Side-chain changes in a minibinder against a carboxymuconolactone decarboxylase-like protein

The target is a carboxymuconolactone decarboxylase-like domain-containing protein from Actinomycetes.

Target sequence: MIMVFTVHTVDTAPHESRPALEAIRAKFGGVPRAAALQAESPALLNGFLAASAAFEAVSLPPVVREAVILAVAHRNGCEVCVRIHSAELARMDRADVVRDIAAGLRSDDAPVAATVTLVGRLFDGAGRVENAELQEFFDAGFTPRNALEVVFGVGVYTVSTFANRLVGA

Starting binder sequence: MSELKKLVKEALDNPVLAKLFFEMAEDFGLGIDEDMLRRVYEMPDSDDDNPEYQTVSKMLSNLPPI

Predicted starting complex, target first:
């Protein structure tokens, strides 16, 4: 077995990663394996944490934000991300969204359905989305700001999902 | 009933949700199981310094950074 990536502890991680790992341990009672592996790059770990915090502050509703993340996690095949963000939606009493996304089914919640559809379109077209498809997102009650916020979420969680798959988290 | 106890009861009443929480805890290196959830549910909220209460509270009440 070739061990390419190190599962860091707070004490073994690069110095610039340690404050983030300490904060995670303090908040959650432990350090997830994904963060321990990502800690090899302070730029990756700290950059992702900052970007995810920025995404939490966007104007998309909380359920919609989590639906973006879960859709990205499924699309990119990040099992740990699927587990974590499925649990978050279930905590919001939206296990229905979890089931629909996992099964590739359209949600009965029109804003959720439009958002997950837009995520898929962004991946399929590498950012190109036809105006009619974008209009569907607007018709669900979203704005051009919200469309860019979905793009932001797709980007942030592609970083996380790619990193996690690369390192075997 | 406290917000934590509502979350714990929801997990105890829903095996799919409970499984998601147990697996999430494992990702953080924490062992949470159904028996622990039941013990925390039965604890008075004044026992909030109990290690099991703290473990369950931190995992169920916070948004993970992944």
């Amino acid at each position: 077995m070739i061990m390419v990536f190190t599962v860091h502890t707070v004490d073994t991680a690069p110095h610039e990663s340690r404050p983030a790992l300490e904060a995670i341990r303090a908040k959650f009672g432990g350090v997830p394996r994904a963060a321990a592996l990502q800690a090899e790059s302070p730029a990756l770990l700290n950059g992702f944490l900052a970007a995810s915090a920025a995404f939490e502050a966007v104007s998309l509703p909380p359920v919609v934000r989590e639906a973006v993340i879960l859709a990205v996690a499924h699309r990119n095949g990040c099992e740990v991300c699927v587990r974590i963000h499925s649990a978050e939606l279930a905590r919001m009493d939206r296990a229905d969204v979890v089931r629909d996304i996992a099964a590739g089914l359209r949600s009965d919640d029109a804003p959720v359905a439009a958002t997950v559809t837009l995520v898929g379109r962004l991946f399929d077209g590498a950012g190109r989305v036809e105006n009619a498809e974008l209009q569907e997102f607007f018709d669900a009650g979203f704005t051009p700001r919200n469309a860019l916020e979905v793009v932001f979420g797709v980007g942030v969680y592609t970083v996380s999902t790619f990193a996690n798959r690369l390192v075997g988290a | 009933m406290s917000e934590l106890k509502k979350l714990v009861k929801e997990a105890l009443d829903n095996p799919v949700l409970a499984k998601l929480f147990f697996e999430m805890a494992e990702d953080f290196g924490l062992g949470i199981d159904e028996d622990m959830l039941r013990r925390v549910y039965e604890m008075p909220d004044s026992d909030d310094d109990n290690p099991e209460y703290q473990t369950v509270s931190k995992m169920l009440s916070n948004l993970p950074p992944i």

All structures and outcomes described here are computed predictions, assessed where the two proteins meet, and none is measured.

1. The L60F mutant, changed in helix 4 of the binder, ranks about level with the starting design, which remains the incumbent. The leucine's backbone hydrogen-bonds to target R91, whereas phenylalanine only grazes that residue, and binder F21 loses contact with target A87. Neither loss appears to matter much here.

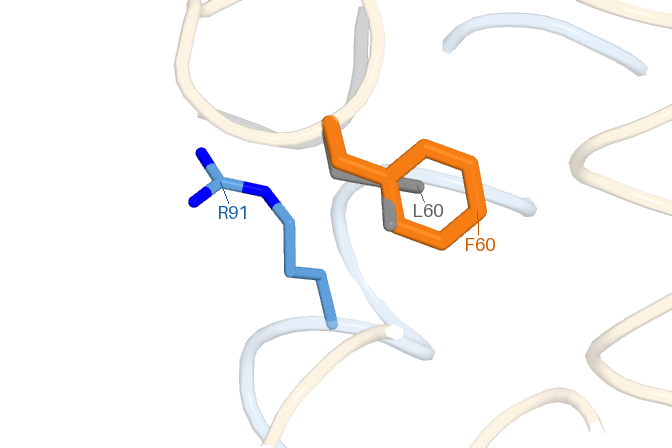
L60F beside target R91, with the old side chain in gray, the new one in orange and the target in blue. Only one of the repeated predictions is pictured each time, with dashes for its possible hydrogen bonds; the text goes by what most predictions agree on, which may be fewer bonds.

2. M24V, in helix 2, ranks higher than the starting design and is carried forward. Methionine rests against target I84, while valine meets both I84 and R83. The short, branched side chain may let the helices sit more snugly, since binder L20 also reaches target R83. Elsewhere, binder N62 loses its hydrogen bond to the backbone of target K27.

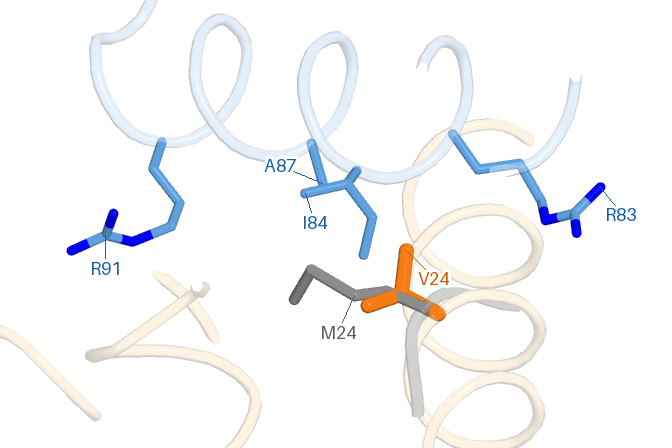
M24V with target R83, I84, A87 and R91.

3. L17Y, also in helix 2, scores above the incumbent and replaces it. Leucine only brushes target A90, but tyrosine lies across target A87, A90 and R91, where the small alanines plausibly leave room for a broad ring. Binder N14 gains a hydrogen bond to the backbone of target A90, and binder N62 recovers its bond to target K27.

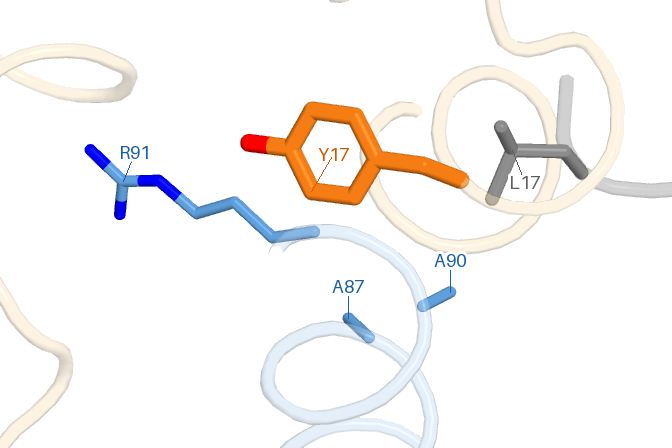
L17Y with target A87, A90 and R91.

4. With L63K, in the binder's C-terminal loop, the design ranks far higher and becomes the incumbent. Leucine makes only glancing contact with target K27, F28 and E88. Lysine lies against target E56 and E88 and forms salt bridges with target E56 and E66. The gain probably comes from giving this acidic patch a long, positively charged partner.

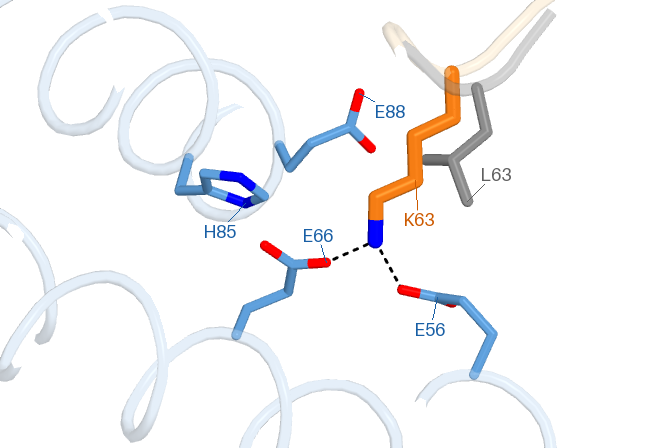
L63K among target E56, E66, H85 and E88.

5. L20A, in helix 2, scores far below the incumbent. Leucine covers target S86 and A87, whereas alanine reaches only A87. The lost nonpolar bulk likely leaves a gap between the helices, for which a new contact between binder V16 and target A95 does not compensate.

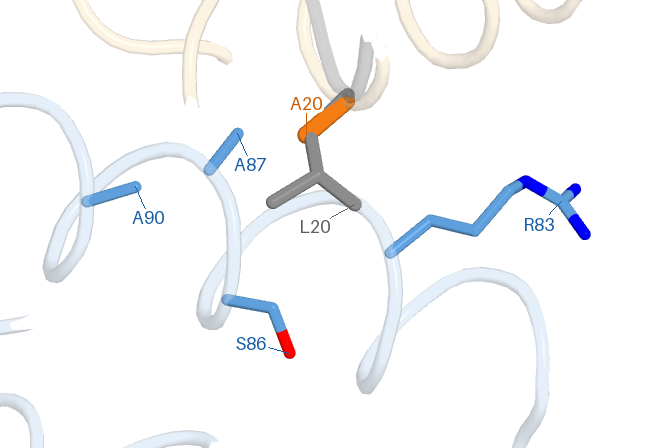
L20A with target R83, S86, A87 and A90.

6. The Y17F mutant ranks far lower than the incumbent. Without its hydroxyl, the ring keeps target A90 but loses target A87 and R91, and the hydrogen bonds from binder N14 and N62 to the target backbone disappear. The hydroxyl may help position the ring, although it has no predicted hydrogen bond to the target itself.

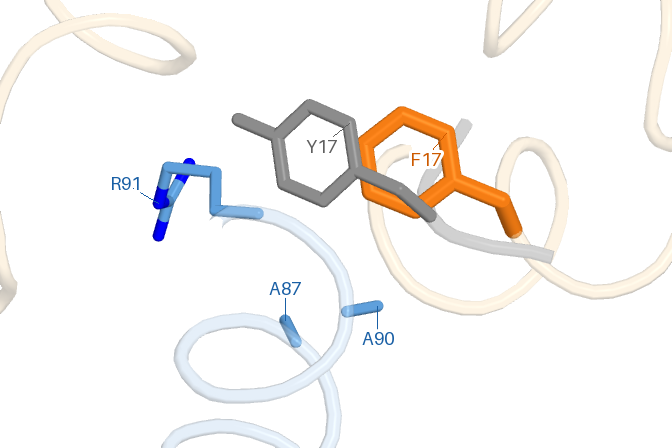
Y17F beside target A87, A90 and R91.

7. P64I, in the C-terminal loop, ranks lower. Both residues contact target F28 and I84, but the neighbouring binder P65 loses its contact with target I24. Proline restricts the backbone, so its value may lie in holding the loop in shape, which isoleucine would do less well.

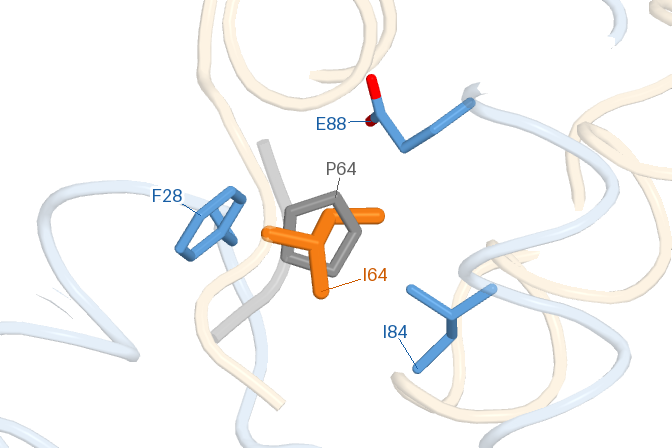
P64I with target F28, I84 and E88.

8. L20F scores about the same as the incumbent and is not kept. Phenylalanine retains target S86 and A87 and extends to target R83 and V98. Taken with the alanine mutant, this suggests that the position needs a sizeable nonpolar side chain, but that leucine already supplies enough bulk.

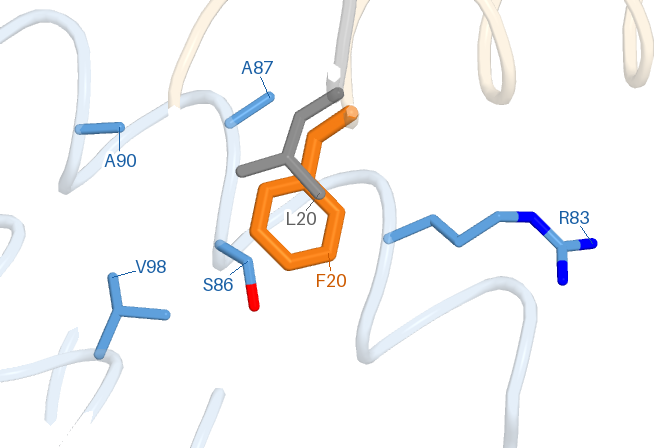
L20F with target R83, S86, A87, A90 and V98.

9. V16W, early in helix 2, scores below the incumbent. Valine only skims target A90 and A95, while tryptophan settles against both and against target V98. However, binder Y17 loses target R91, and binder N14 and N62 lose their hydrogen bonds to the target. The large ring seems to gain its contacts at the expense of more useful ones.

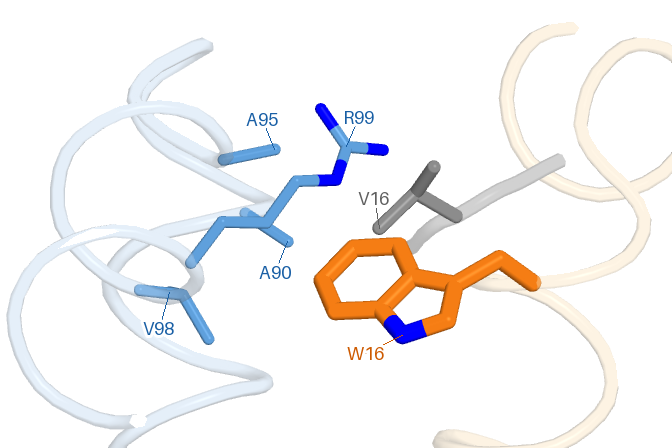
V16W near target A90, A95, V98 and R99.

10. Y17W ranks lower than the incumbent. Tryptophan preserves the contacts with target A87, A90 and R91 and adds a hydrogen bond to the backbone of A87. These contacts do not explain the decline, though the larger ring may fit less comfortably.

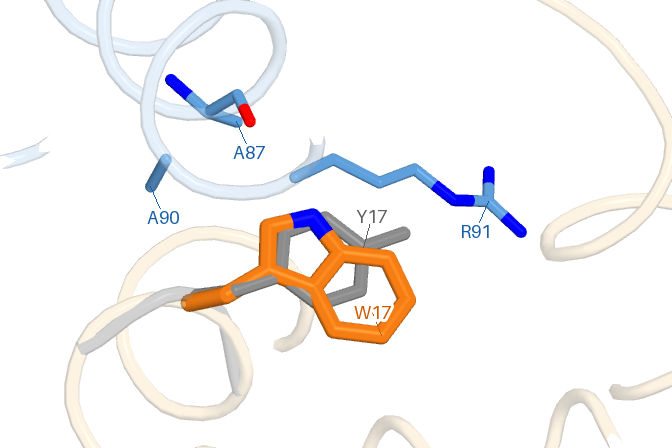
Y17W with target A87, A90 and R91.

11. The F28N mutant, changed in binder helix 2, scores far below the incumbent. The binder's phenylalanine sits against target P32 and the target's own F28. With asparagine, the prediction gives no reliable binding arrangement, so new contacts cannot be described. A small polar amide is presumably a poor match for this nonpolar patch.

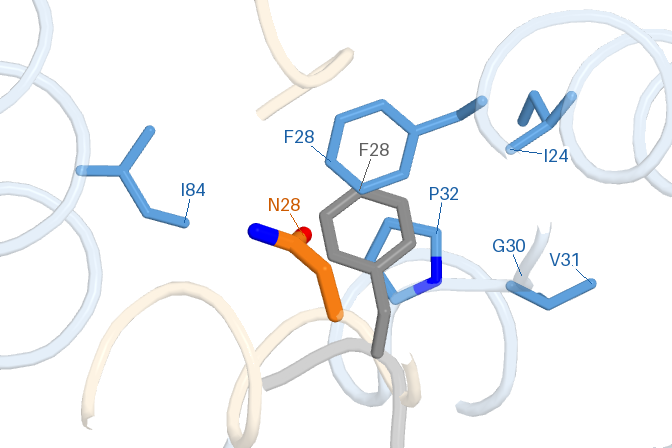
Binder F28N with target I24, F28, G30, V31, P32 and I84.

12. D27W, in helix 2, ranks far lower. The main-chain hydrogen bond with target R33 and the contact with target V80 survive, and tryptophan lies against target R83 and I84. The aspartate's salt bridge to target R83 is gone, however, as is binder V24's contact with that arginine. Added surface apparently cannot replace the charge pairing.

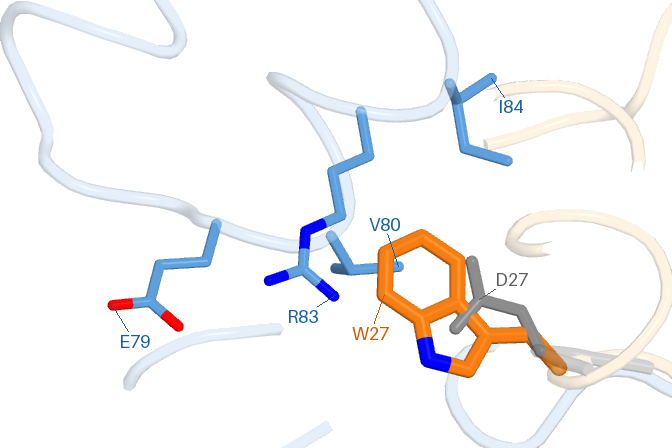
D27W with target E79, V80, R83 and I84.

13. With Y17I, the design scores below the incumbent. Isoleucine holds target A90 but not target A87 or R91, and binder N14 and N62 lose their hydrogen bonds to the target. The pattern resembles that of Y17F, although the decline is smaller, and suggests that nonpolar character alone is insufficient here.

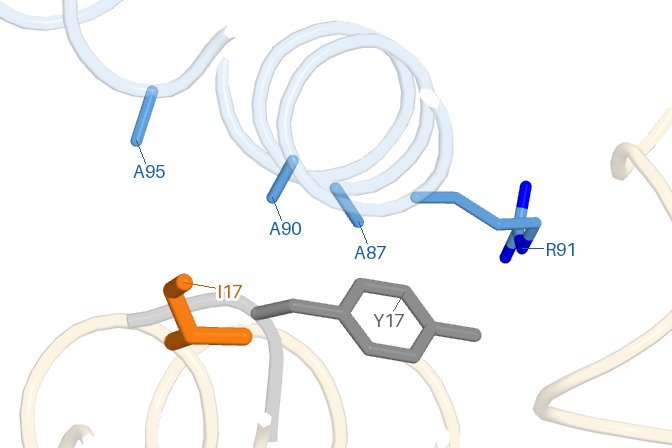
Y17I near target A87, A90, R91 and A95.

14. F28I in the binder ranks far lower than the incumbent. Isoleucine still meets target P32 but loses target F28, and further along the helix binder Y17 loses target A87 and R91. Since both a polar and an aliphatic replacement fare badly, the aromatic ring probably matters, perhaps by seating helix 2 as a whole.

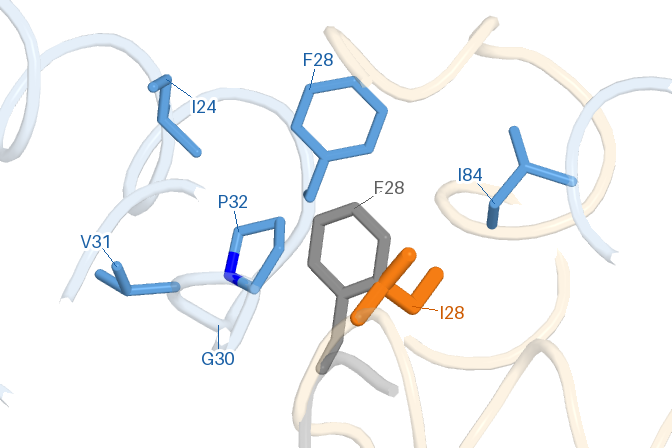
Binder F28I with target I24, F28, G30, V31, P32 and I84.

15. N62M, in the C-terminal loop, scores below the incumbent. Methionine stays against target K27 and F28 but cannot reproduce asparagine's hydrogen bond to the K27 backbone. From this mutant alone, either the missing bond or the longer nonpolar side chain could be responsible.

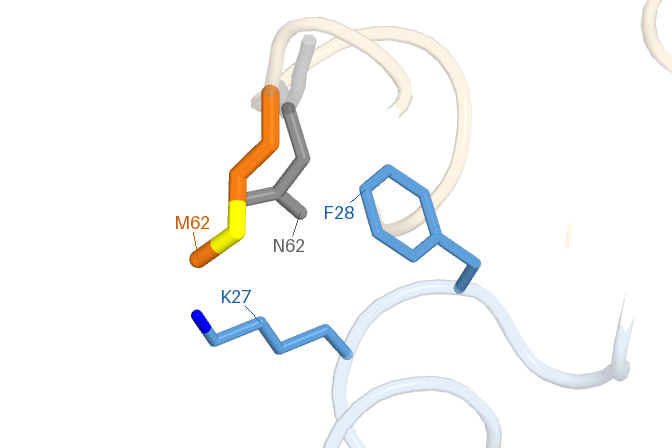
N62M beside target K27 and F28.

16. The L60Y mutant, changed in helix 4, ranks far lower. Its backbone hydrogen bond to target R91 persists, so the local contacts do not account for the result. Binder N14 loses its bond to target A90 and binder D27 its contact with target V80, which may reflect a wider shift in the binder's position.

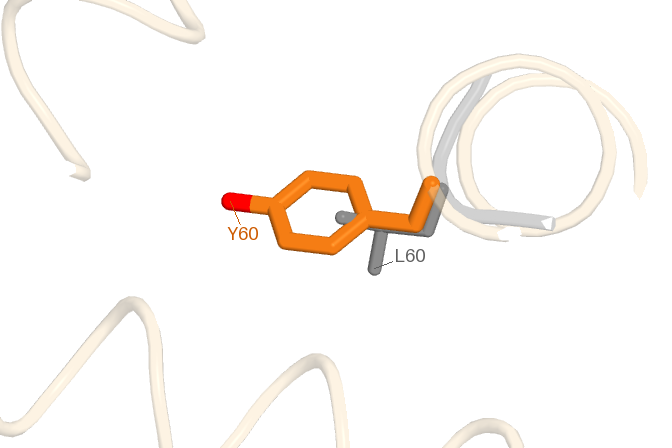
L60Y, with no target residue near enough to be drawn.

17. N62G ranks roughly level with the incumbent, which keeps its asparagine. Glycine gives up the hydrogen bond to target K27 and makes only faint contact with target K27, F28 and R91. The bond therefore seems dispensable, and methionine's penalty more likely arises from its bulk or its effect on the loop.

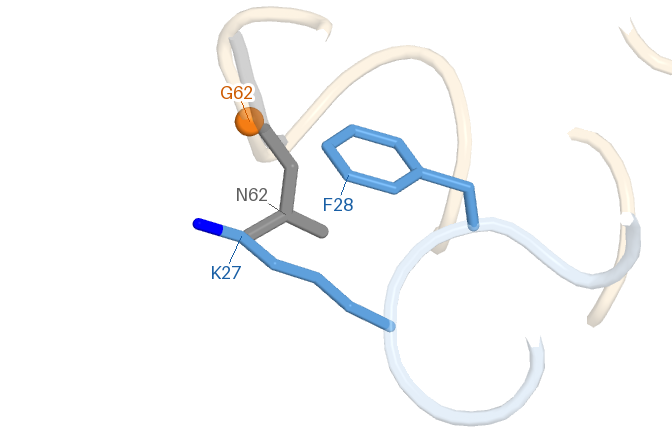
N62G beside target K27 and F28.

18. I66W, at the binder's C-terminus, scores above the incumbent and is carried forward. Isoleucine contacts target P32, A34, V80 and I84, with a backbone hydrogen bond to target H85. Tryptophan keeps target P32 and A34, trades the rest for target I24, A35, F48 and L49, and hydrogen-bonds to target Q38. Its large ring and polar NH plausibly suit this mostly nonpolar pocket. The backbone of binder P65 takes over the bond to target H85, and binder E10 gains a salt bridge with target R91, both of which may contribute.

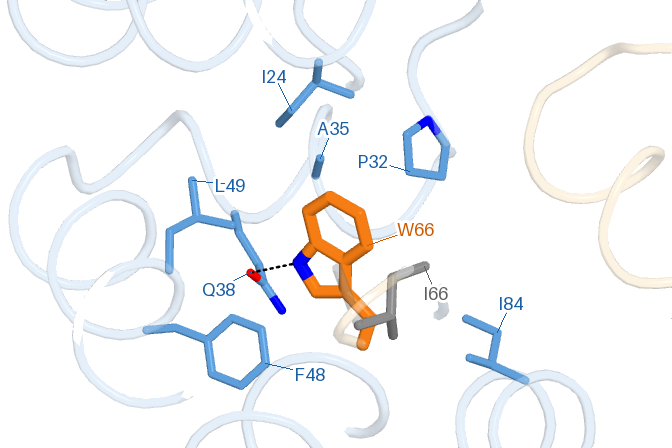
I66W among target I24, P32, A35, Q38, F48, L49 and I84.

19. Y17L, which restores the starting residue, ranks far lower than the incumbent. Leucine touches target A90 and R91 but loses target A87. The salt bridge from binder E10 to target R91 and the hydrogen bond from binder N14 to target A90 also disappear, suggesting that tyrosine supports the polar contacts around it.

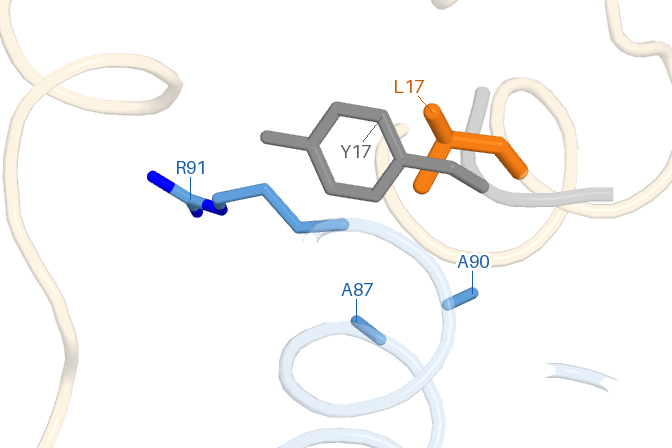
Y17L with target A87, A90 and R91.

The best design of the series combines L17Y, M24V, L63K and I66W. It ranks far higher than the starting design, and its interface is predicted with confidence.

Final binder sequence: MSELKKLVKEALDNPVYAKLFFEVAEDFGLGIDEDMLRRVYEMPDSDDDNPEYQTVSKMLSNKPPW

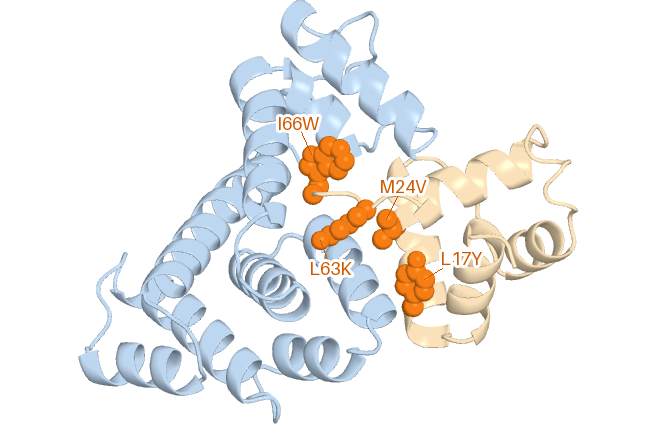
The final complex, with the target in pale blue, the binder in pale orange and the side chains that differ from the start as orange spheres.

The predictions favor an interface carried by binder helix 2 and the C-terminal loop. In the helix, they prefer tyrosine at position 17, across target A87, A90 and R91, over every alternative tried. They also favor leucine or phenylalanine at 20, a compact valine at 24, an aspartate at 27 to pair with target R83, and a phenylalanine ring at 28 against target F28 and P32. In the loop, they favor lysine at 63 for target E56 and E66, proline at 64, and tryptophan at 66 for the nonpolar pocket beside target Q38.

The same predictions argue against shrinking binder position 20 to alanine, exchanging the charge at 27 for bulk, or removing the ring at 28. They also disfavor tryptophan at 16, tyrosine at 60 and methionine at 62. A larger side chain is expected to help only where it fits without displacing useful interactions, as added contacts alone often fail to raise a design's rank.